# Nanobody variants against a Bacillaceae receiver domain protein

The target is the cyclic-phosphate processing Receiver domain-containing protein from Bacillaceae.

Target sequence: MKLFVDDTRPVPYGFLLANSADEAISLCEQHHFDLISLDFNLGFRKKTGLDFIKEFINRGLYVAHINIHSDDQIDVRYIIEEINLAIIEGKLNKEMMITRISY

Starting nanobody, numbered sequentially: QLQLVESGGGLVQAGGSLRLSCTASGSTDAMGWFRQGPGKEREFVAVIFRASGKTYYVDSVKGRFTISRDNAKNTLYLQMNSLKSEDTAVYYCAASQEDDKLIFNYWGKGTRVTVSS

A model of the two together, with the target as the first chain:
């Protein structure tokens, strides 16, 4: 299964959609995903894709492939840094795939 | 190609202090220190991230070592206090760049630290 976390973009074919960080976490606890594709900005004054990834890691959830489809390079960097810190801490697998595909 | 040059290694008595430096030839994202003792595998020591400023340390150095960076100078530091004989190693600077998906793709040649009893 594939998860698309975005508040505005149309969901790509073959993905489940989460419109918020909390919905994305809930779906990850109910289903096993092979791919999660994240946007950083999930709405004004709402939890972000960075908040999602922090909570995902904190709950001990796992995915083999994370894609980041946000356009803002600084936003993407914050997410990548959080993932890399988790790998160093042993909370995520060092073999996890990280990509920047736009859908 | 990103170049990393370490300095500041030397001989120091147990309980003493050293400050290591690493100058990068360009902009980096993660910068960190690894070390390799005689007959041992290279081990992680500490990391600092550019954007978040977050740091992480191996347990054996927590409270004794402080990692920091000066982004304007592309320079990484390791302040090592309360040194012990088990800290004797070659210390390597490691880094990634902004476009790297993998961490610690670039490595320095190392600087030797010897802690005498």
């Amino acid at each position: 299964m594939k998860l698309f976390v975005d508040d505005t973009r149309p969901v790509p074919y073959g993905f489940l959609l989460a419109n918020s960080a909390d919905e994305a976490i809930s779906l990850c606890e109910q289903h096993h995903f092979d791919l999660i594709s994240l946007d950083f900005n999930l709405g004004f004054r709402k939890k972000t894709g960075l908040d999602f990834i922090k909570e995902f890691i904190n709950r001990g959830l796992y995915v083999a492939h994370i894609n980041i489809h946000s356009d803002d390079q600084i936003d993407v960097r914050y997410i990548i840094e959080e993932i890399n810190l988790a790998i160093i801490e042993g909370k995520l697998n060092k073999e996890m795939m990280i990509t920047r595909i736009s859908y | 190609q990103l170049q990393l040059v370490e300095s500041g290694g030397g001989l120091v008595q147990a309980g003493g202090s050293l400050r290591l430096s690493c100058t990068a030839s360009g902009s980096t994202d993660a910068m960190g220190w690894f070390r390799q003792g005689p007959g041992k595998e290279r081990e992680f020591v500490a990391v600092i991230f550019r954007a978040s400023g977050k740091t992480y340390y191996v347990d054996s150095v927590k409270g004794r070592f402080t990692i920091s960076r000066d982004n304007a100078k592309n320079t990484l530091y390791l302040q090592m206090n309360s040194l012990k004989s088990e800290d004797t190693a070659v210390y390597y600077c490691a880094a990634s760049q902004e476009d790297d998906k993998l961490i610690f793709n670039y490595w320095g040649k190392g600087t030797r630290v010897t802690v005498s009893s």

All structures and effects on binding described here are computed predictions, not laboratory measurements.

## K101L

For K101L, in the binder's CDR3 loop, predicted binding to the target is much higher. The lysine only grazes target N84 and I98. Leucine packs against target I80, I98, T99 and R100 and forms a backbone hydrogen bond with N84, while binder A51 gains one with target Y78.

A nonpolar side chain probably suits this site because it can lie between the isoleucines of the target's helix and strand, where a charge would be costly to bury. This variant becomes the template, the design to which further swaps are added and compared.

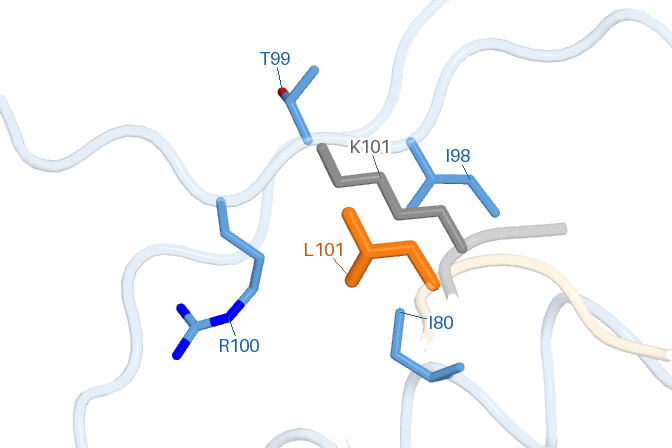
K101L with target I80, I98, T99 and R100, showing the old side chain in gray, the new one in orange and target residues in blue. These views use one predicted model apiece and draw its polar contacts as dashes; a bond that most other predictions lack is treated as absent in the text.

## I103V

All told, the I103V variant is predicted to bind the target about as well as the template. In CDR3, isoleucine rests on target N84 and I88, whereas the shorter valine reaches only N84. The I88 contact from this position appears dispensable, perhaps because binder F44, V47, Y56 and F104 also cover that residue. The template keeps I103.

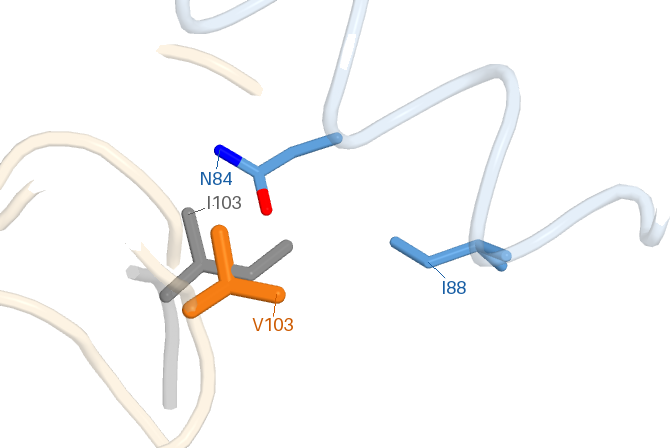
I103V with target N84 and I88.

## L102Y

Introduced into this binder, L102Y is an improvement for predicted binding. Leucine at this CDR3 position makes only marginal contact with target N84 and I98. Tyrosine packs against I98 and hydrogen bonds to its backbone, which may help hold the loop against the target's strand. Y102 joins L101 in the template.

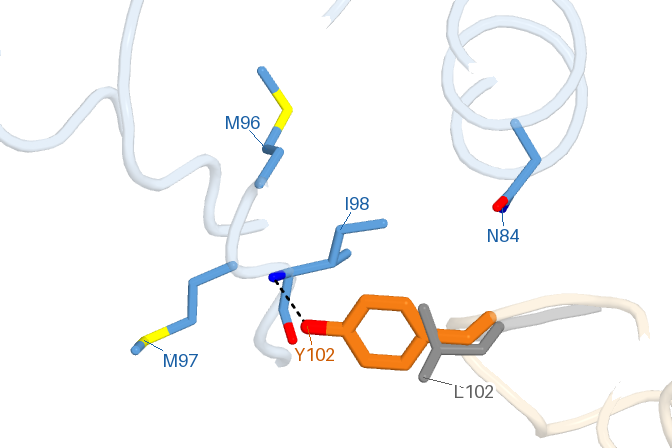
L102Y with target N84, M96, M97 and I98.

## I103L

For I103L, modelled binding is much lower. Leucine contacts target N84 and I88 just as isoleucine does, but packing is lost between binder D29 and target E81, and between binder F49 and target N84. The two side chains are the same size, so moving the branch point probably disturbs how the surrounding interface settles. The swap is not kept.

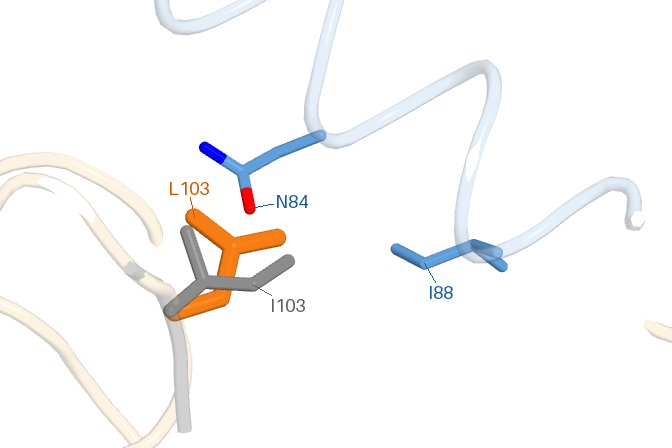
I103L with target N84 and I88.

## L101E

The L101E variant is predicted to bind the target far more weakly. Glutamate holds no stable contact, giving up leucine's packing against target I80, I98, T99 and R100 and its backbone bond with N84. Binder Y102 also loses its hydrogen bond to target I98, and binder D29 its packing on target R77 and E81.

Both lysine and glutamate fare poorly here, suggesting that the site disfavors charge of either sign. L101 stays.

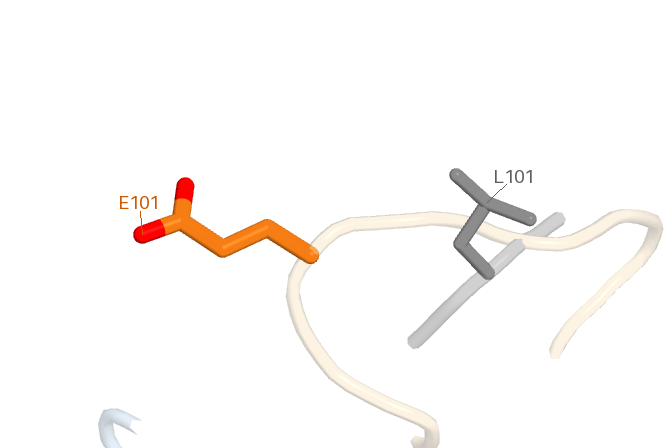
L101E, with the template laid onto the variant's pose and no target residue near enough to draw.

## Y102S

Y102S is a roughly neutral change for predicted binding. Serine gives up the packing and hydrogen bond at target I98 and merely brushes N84, so the I98 contacts cannot by themselves explain tyrosine's advantage over leucine. Serine and tyrosine both carry a hydroxyl, and some polarity may suit this position. The template retains Y102.

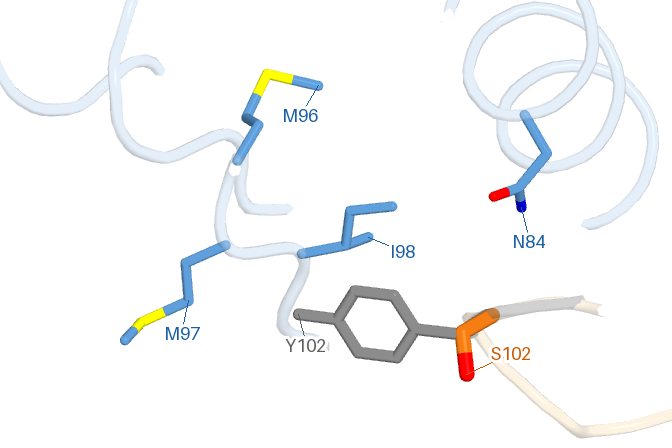
Y102S with target N84, M96, M97 and I98.

## I103H

For I103H, computed binding is lower. Histidine keeps the packing on target N84 and I88, extends it to I87 and adds hydrogen bonds with N84. These added contacts do not account for the decline, although placing a polar ring beside the target's isoleucines may cost more than the bonds return. I103 is retained.

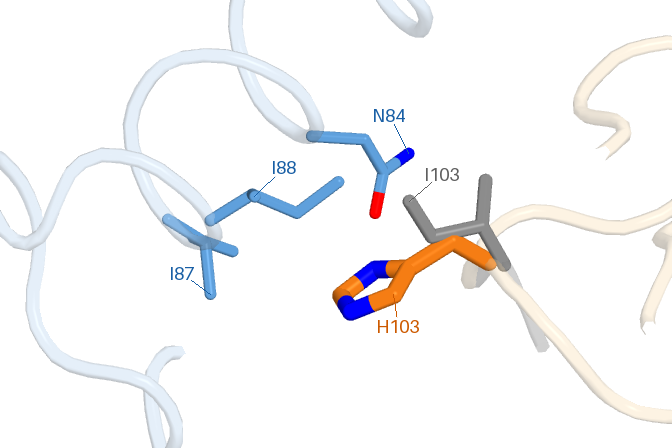
I103H with target N84, I87 and I88.

## Y102W

Overall, the Y102W variant is expected to bind more weakly. Tryptophan lies against target N84 and I87 in place of tyrosine's contacts with I98, and binder D29 no longer packs against target E81. Since serine leaves I98 without penalty, the likelier cause is the bulky ring shifting the binder along the helix. The swap is dropped.

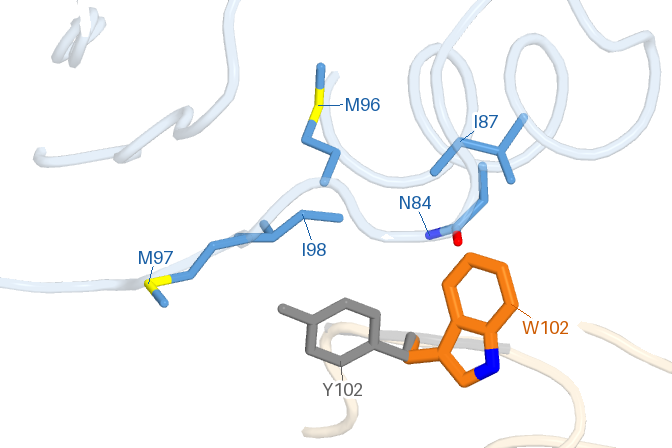
Y102W with target N84, I87, M96, M97 and I98.

## F49E

Introduced into the binder's CDR2 loop, F49E is a large setback for predicted binding. Phenylalanine lies across target E81, N84 and L85 on the helix. The glutamate variant cannot be placed reliably on the target, so its contacts are unknown. It plausibly suffers both from removing nonpolar cover from L85 and from bringing a negative charge toward E81. F49 stays.

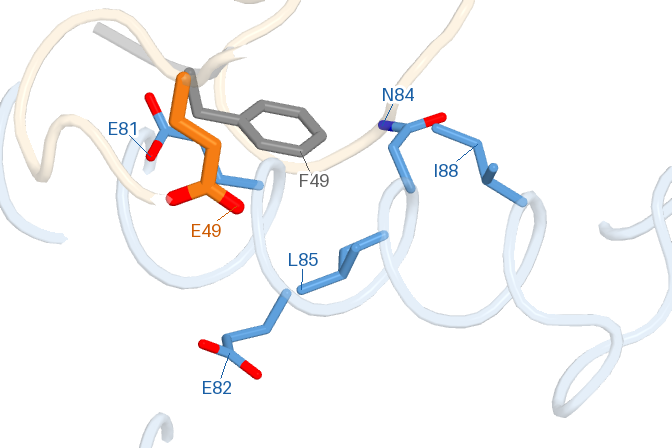
F49E laid onto the template's pose, with target E81, E82, N84, L85 and I88.

## F49H

For F49H, predicted binding is much lower, and no dependable bound arrangement emerges. Histidine preserves a flat aromatic ring, but is smaller and more polar than phenylalanine. A ring alone therefore seems insufficient to maintain the packing over target E81, N84 and L85. The template is unchanged.

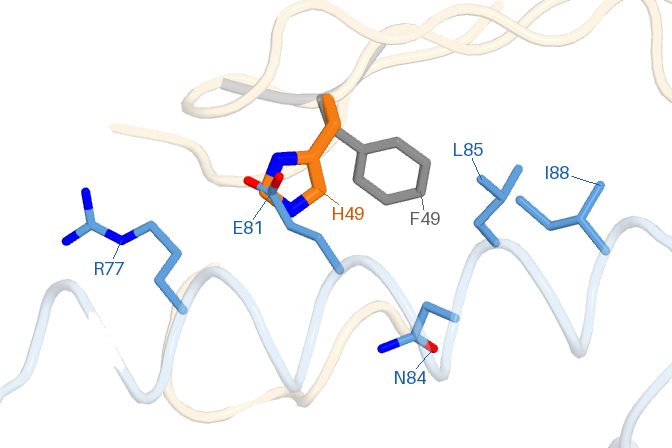
F49H laid onto the template's pose, with target R77, E81, N84, L85 and I88.

## D100W

All told, the D100W variant is modelled as binding far more weakly. Aspartate and tryptophan both just skim target I80, so direct contacts do not explain the result. Binder D29 moves away from target E81, losing packing along with a like-charge pairing. One possibility is that the large ring alters the shape of CDR3 next to binder L101. D100 is kept.

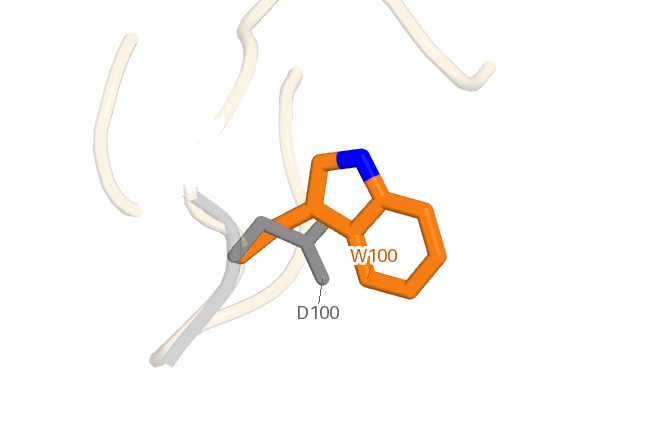
D100W, with no target residue near enough to draw.

## Y56T

Just after CDR2, Y56T is an essentially neutral change for computed binding. Tyrosine spans target L85, I88 and E89, while threonine touches only L85. The ring's longer reach along the helix apparently adds little. Y56 remains in the template.

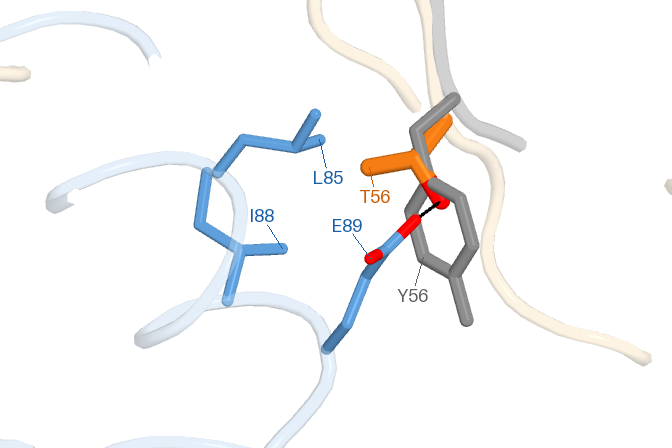
Y56T with target L85, I88 and E89.

## V47I

For V47I, just before CDR2, predicted binding is lower. Both side chains pack against target I88, and the contacts show no clear cause. The space may be too snug for isoleucine's extra carbon, given how many binder residues gather around I88. The swap is not carried forward.

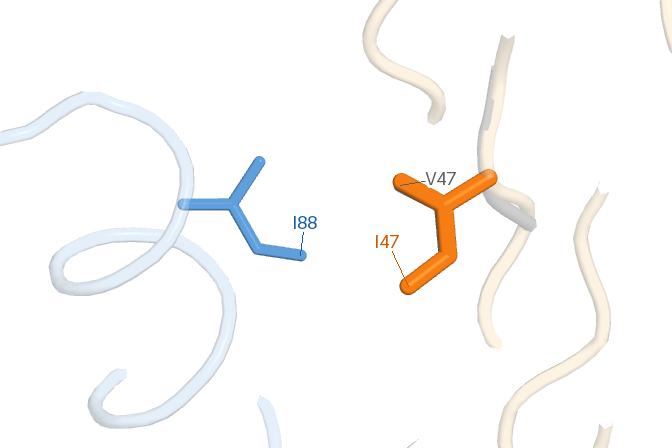
V47I with target I88.

## V47T

The V47T variant is expected to bind much as the template does. Threonine has nearly the shape of valine, with a hydroxyl replacing a methyl, and its contact with target I88 becomes faint. Taken with V47I, this suggests that added bulk matters more here than added polarity. V47 stays.

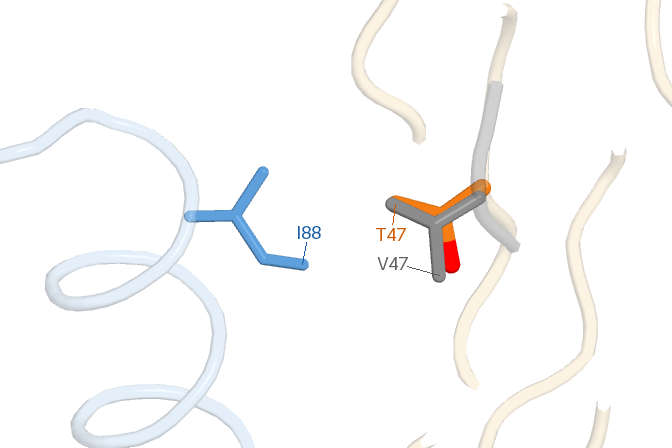
V47T with target I88.

## R50W

Introduced into CDR2, R50W is about neutral for modelled binding. Tryptophan preserves the backbone hydrogen bond with target E81 and adds packing on I74, while binder A51 loses its packing on target R77. The gain and loss may cancel, or the position may act mainly through its backbone. The template keeps R50.

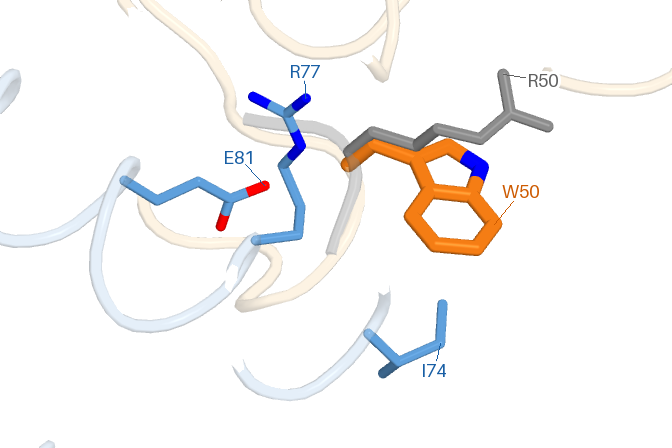
R50W with target I74, R77 and E81.

## F104W

For F104W, late in CDR3, predicted binding is essentially steady. Phenylalanine sits against target I88, which the larger tryptophan hardly contacts. As with I103V, Y56T and V47T, loosening an individual contact with I88 seems to be tolerated. F104 is retained.

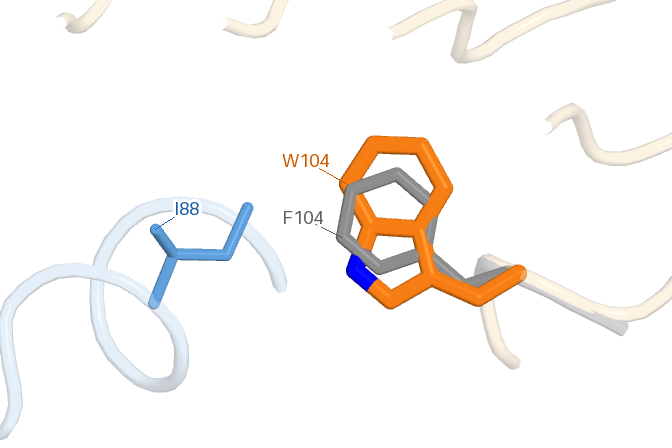
F104W with target I88.

## L101I

On balance, the L101I variant is predicted to bind no differently. Isoleucine keeps the backbone hydrogen bond with target N84 and the packing on I98 and R100, but not that on I80 and T99. Set beside lysine and glutamate, it suggests that nonpolar character matters more here than exact branching. L101 stays in the template.

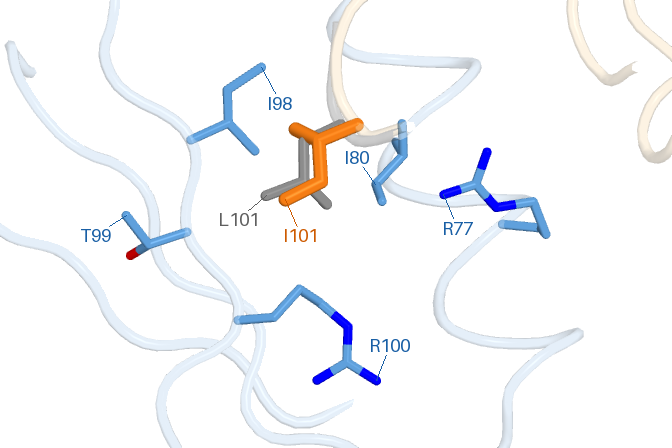
L101I with target R77, I80, I98, T99 and R100.

## F49L

F49L is a major setback for predicted binding. Whereas phenylalanine covers target E81, N84 and L85, leucine leaves the binder's placement uncertain. With leucine nonpolar but not flat, and histidine flat but polar, the site appears to need both properties together. The swap is not kept.

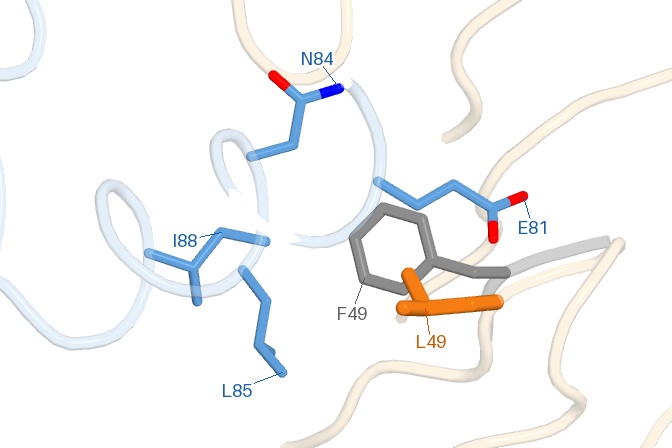
F49L laid onto the template's pose, with target E81, N84, L85 and I88.

## A51V

For A51V, in CDR2, predicted binding is higher. Alanine packs against target R77 and Y78, with backbone hydrogen bonds to Y78 and E81. Valine loses the bond to Y78, keeps the other contacts and extends its packing to E81. Binder D99 also gains a backbone hydrogen bond with target R77.

The added methyl groups probably fill space along the carbon-rich parts of these target side chains, and may help seat CDR3. V51 enters the template.

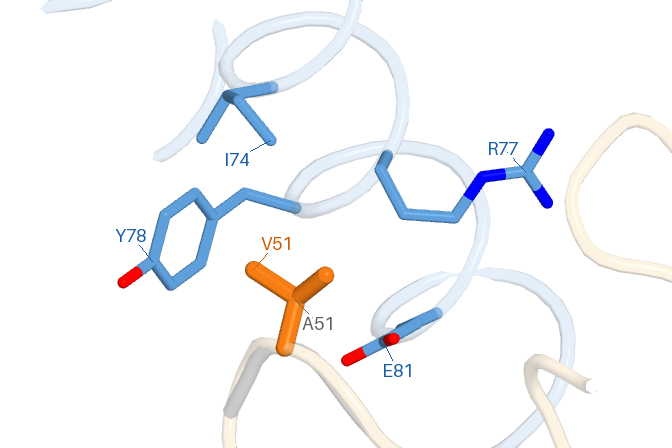
A51V with target I74, R77, Y78 and E81.

## A51V+K101L+L102Y

The best design in the series is A51V+K101L+L102Y. It is predicted to bind far better than the starting nanobody, and its interface is modelled with confidence.

Final sequence: QLQLVESGGGLVQAGGSLRLSCTASGSTDAMGWFRQGPGKEREFVAVIFRVSGKTYYVDSVKGRFTISRDNAKNTLYLQMNSLKSEDTAVYYCAASQEDDLYIFNYWGKGTRVTVSS

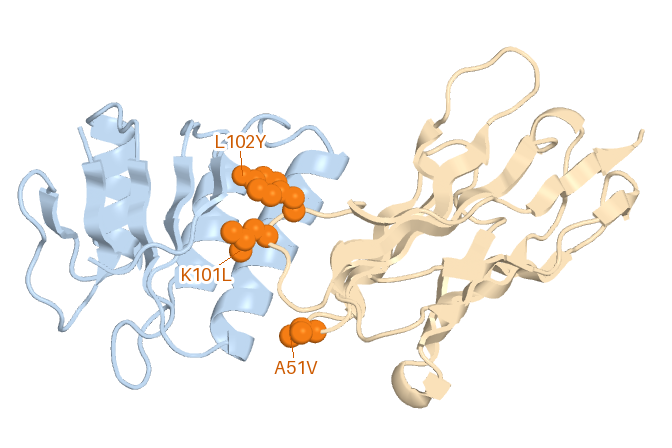
The whole final complex, with the target in pale blue, the binder in pale orange and the A51V+K101L+L102Y side chains as orange spheres.

## What the predictions favor

The predictions favor a binder that covers the target helix from R77 to E89 and reaches the strand at I98. The clearest requirements are a nonpolar aromatic ring at binder position 49, over target E81, N84 and L85, and leucine or isoleucine at position 101, against target I98 and R100. Valine is preferred to alanine at binder position 51. Position 103 favors the beta-branched isoleucine or valine, position 102 tyrosine or serine, and position 47 a side chain the size of valine.

Around this packing, the final model has salt bridges from binder D29 to target R77 and from binder K54 to target E82, plus backbone hydrogen bonds from CDR2 to target E81 and from CDR3 to target R77. No swap isolates their contributions. Binder positions 50, 56 and 104 each tolerate the one alternative tried.

The predictions argue against charge at binder position 101, replacing F49 with glutamate, histidine or leucine, placing leucine or histidine at 103, enlarging V47, and putting tryptophan at 100 or 102. Across these variants, matching the shape and polarity of each site appears to matter more than adding contacts.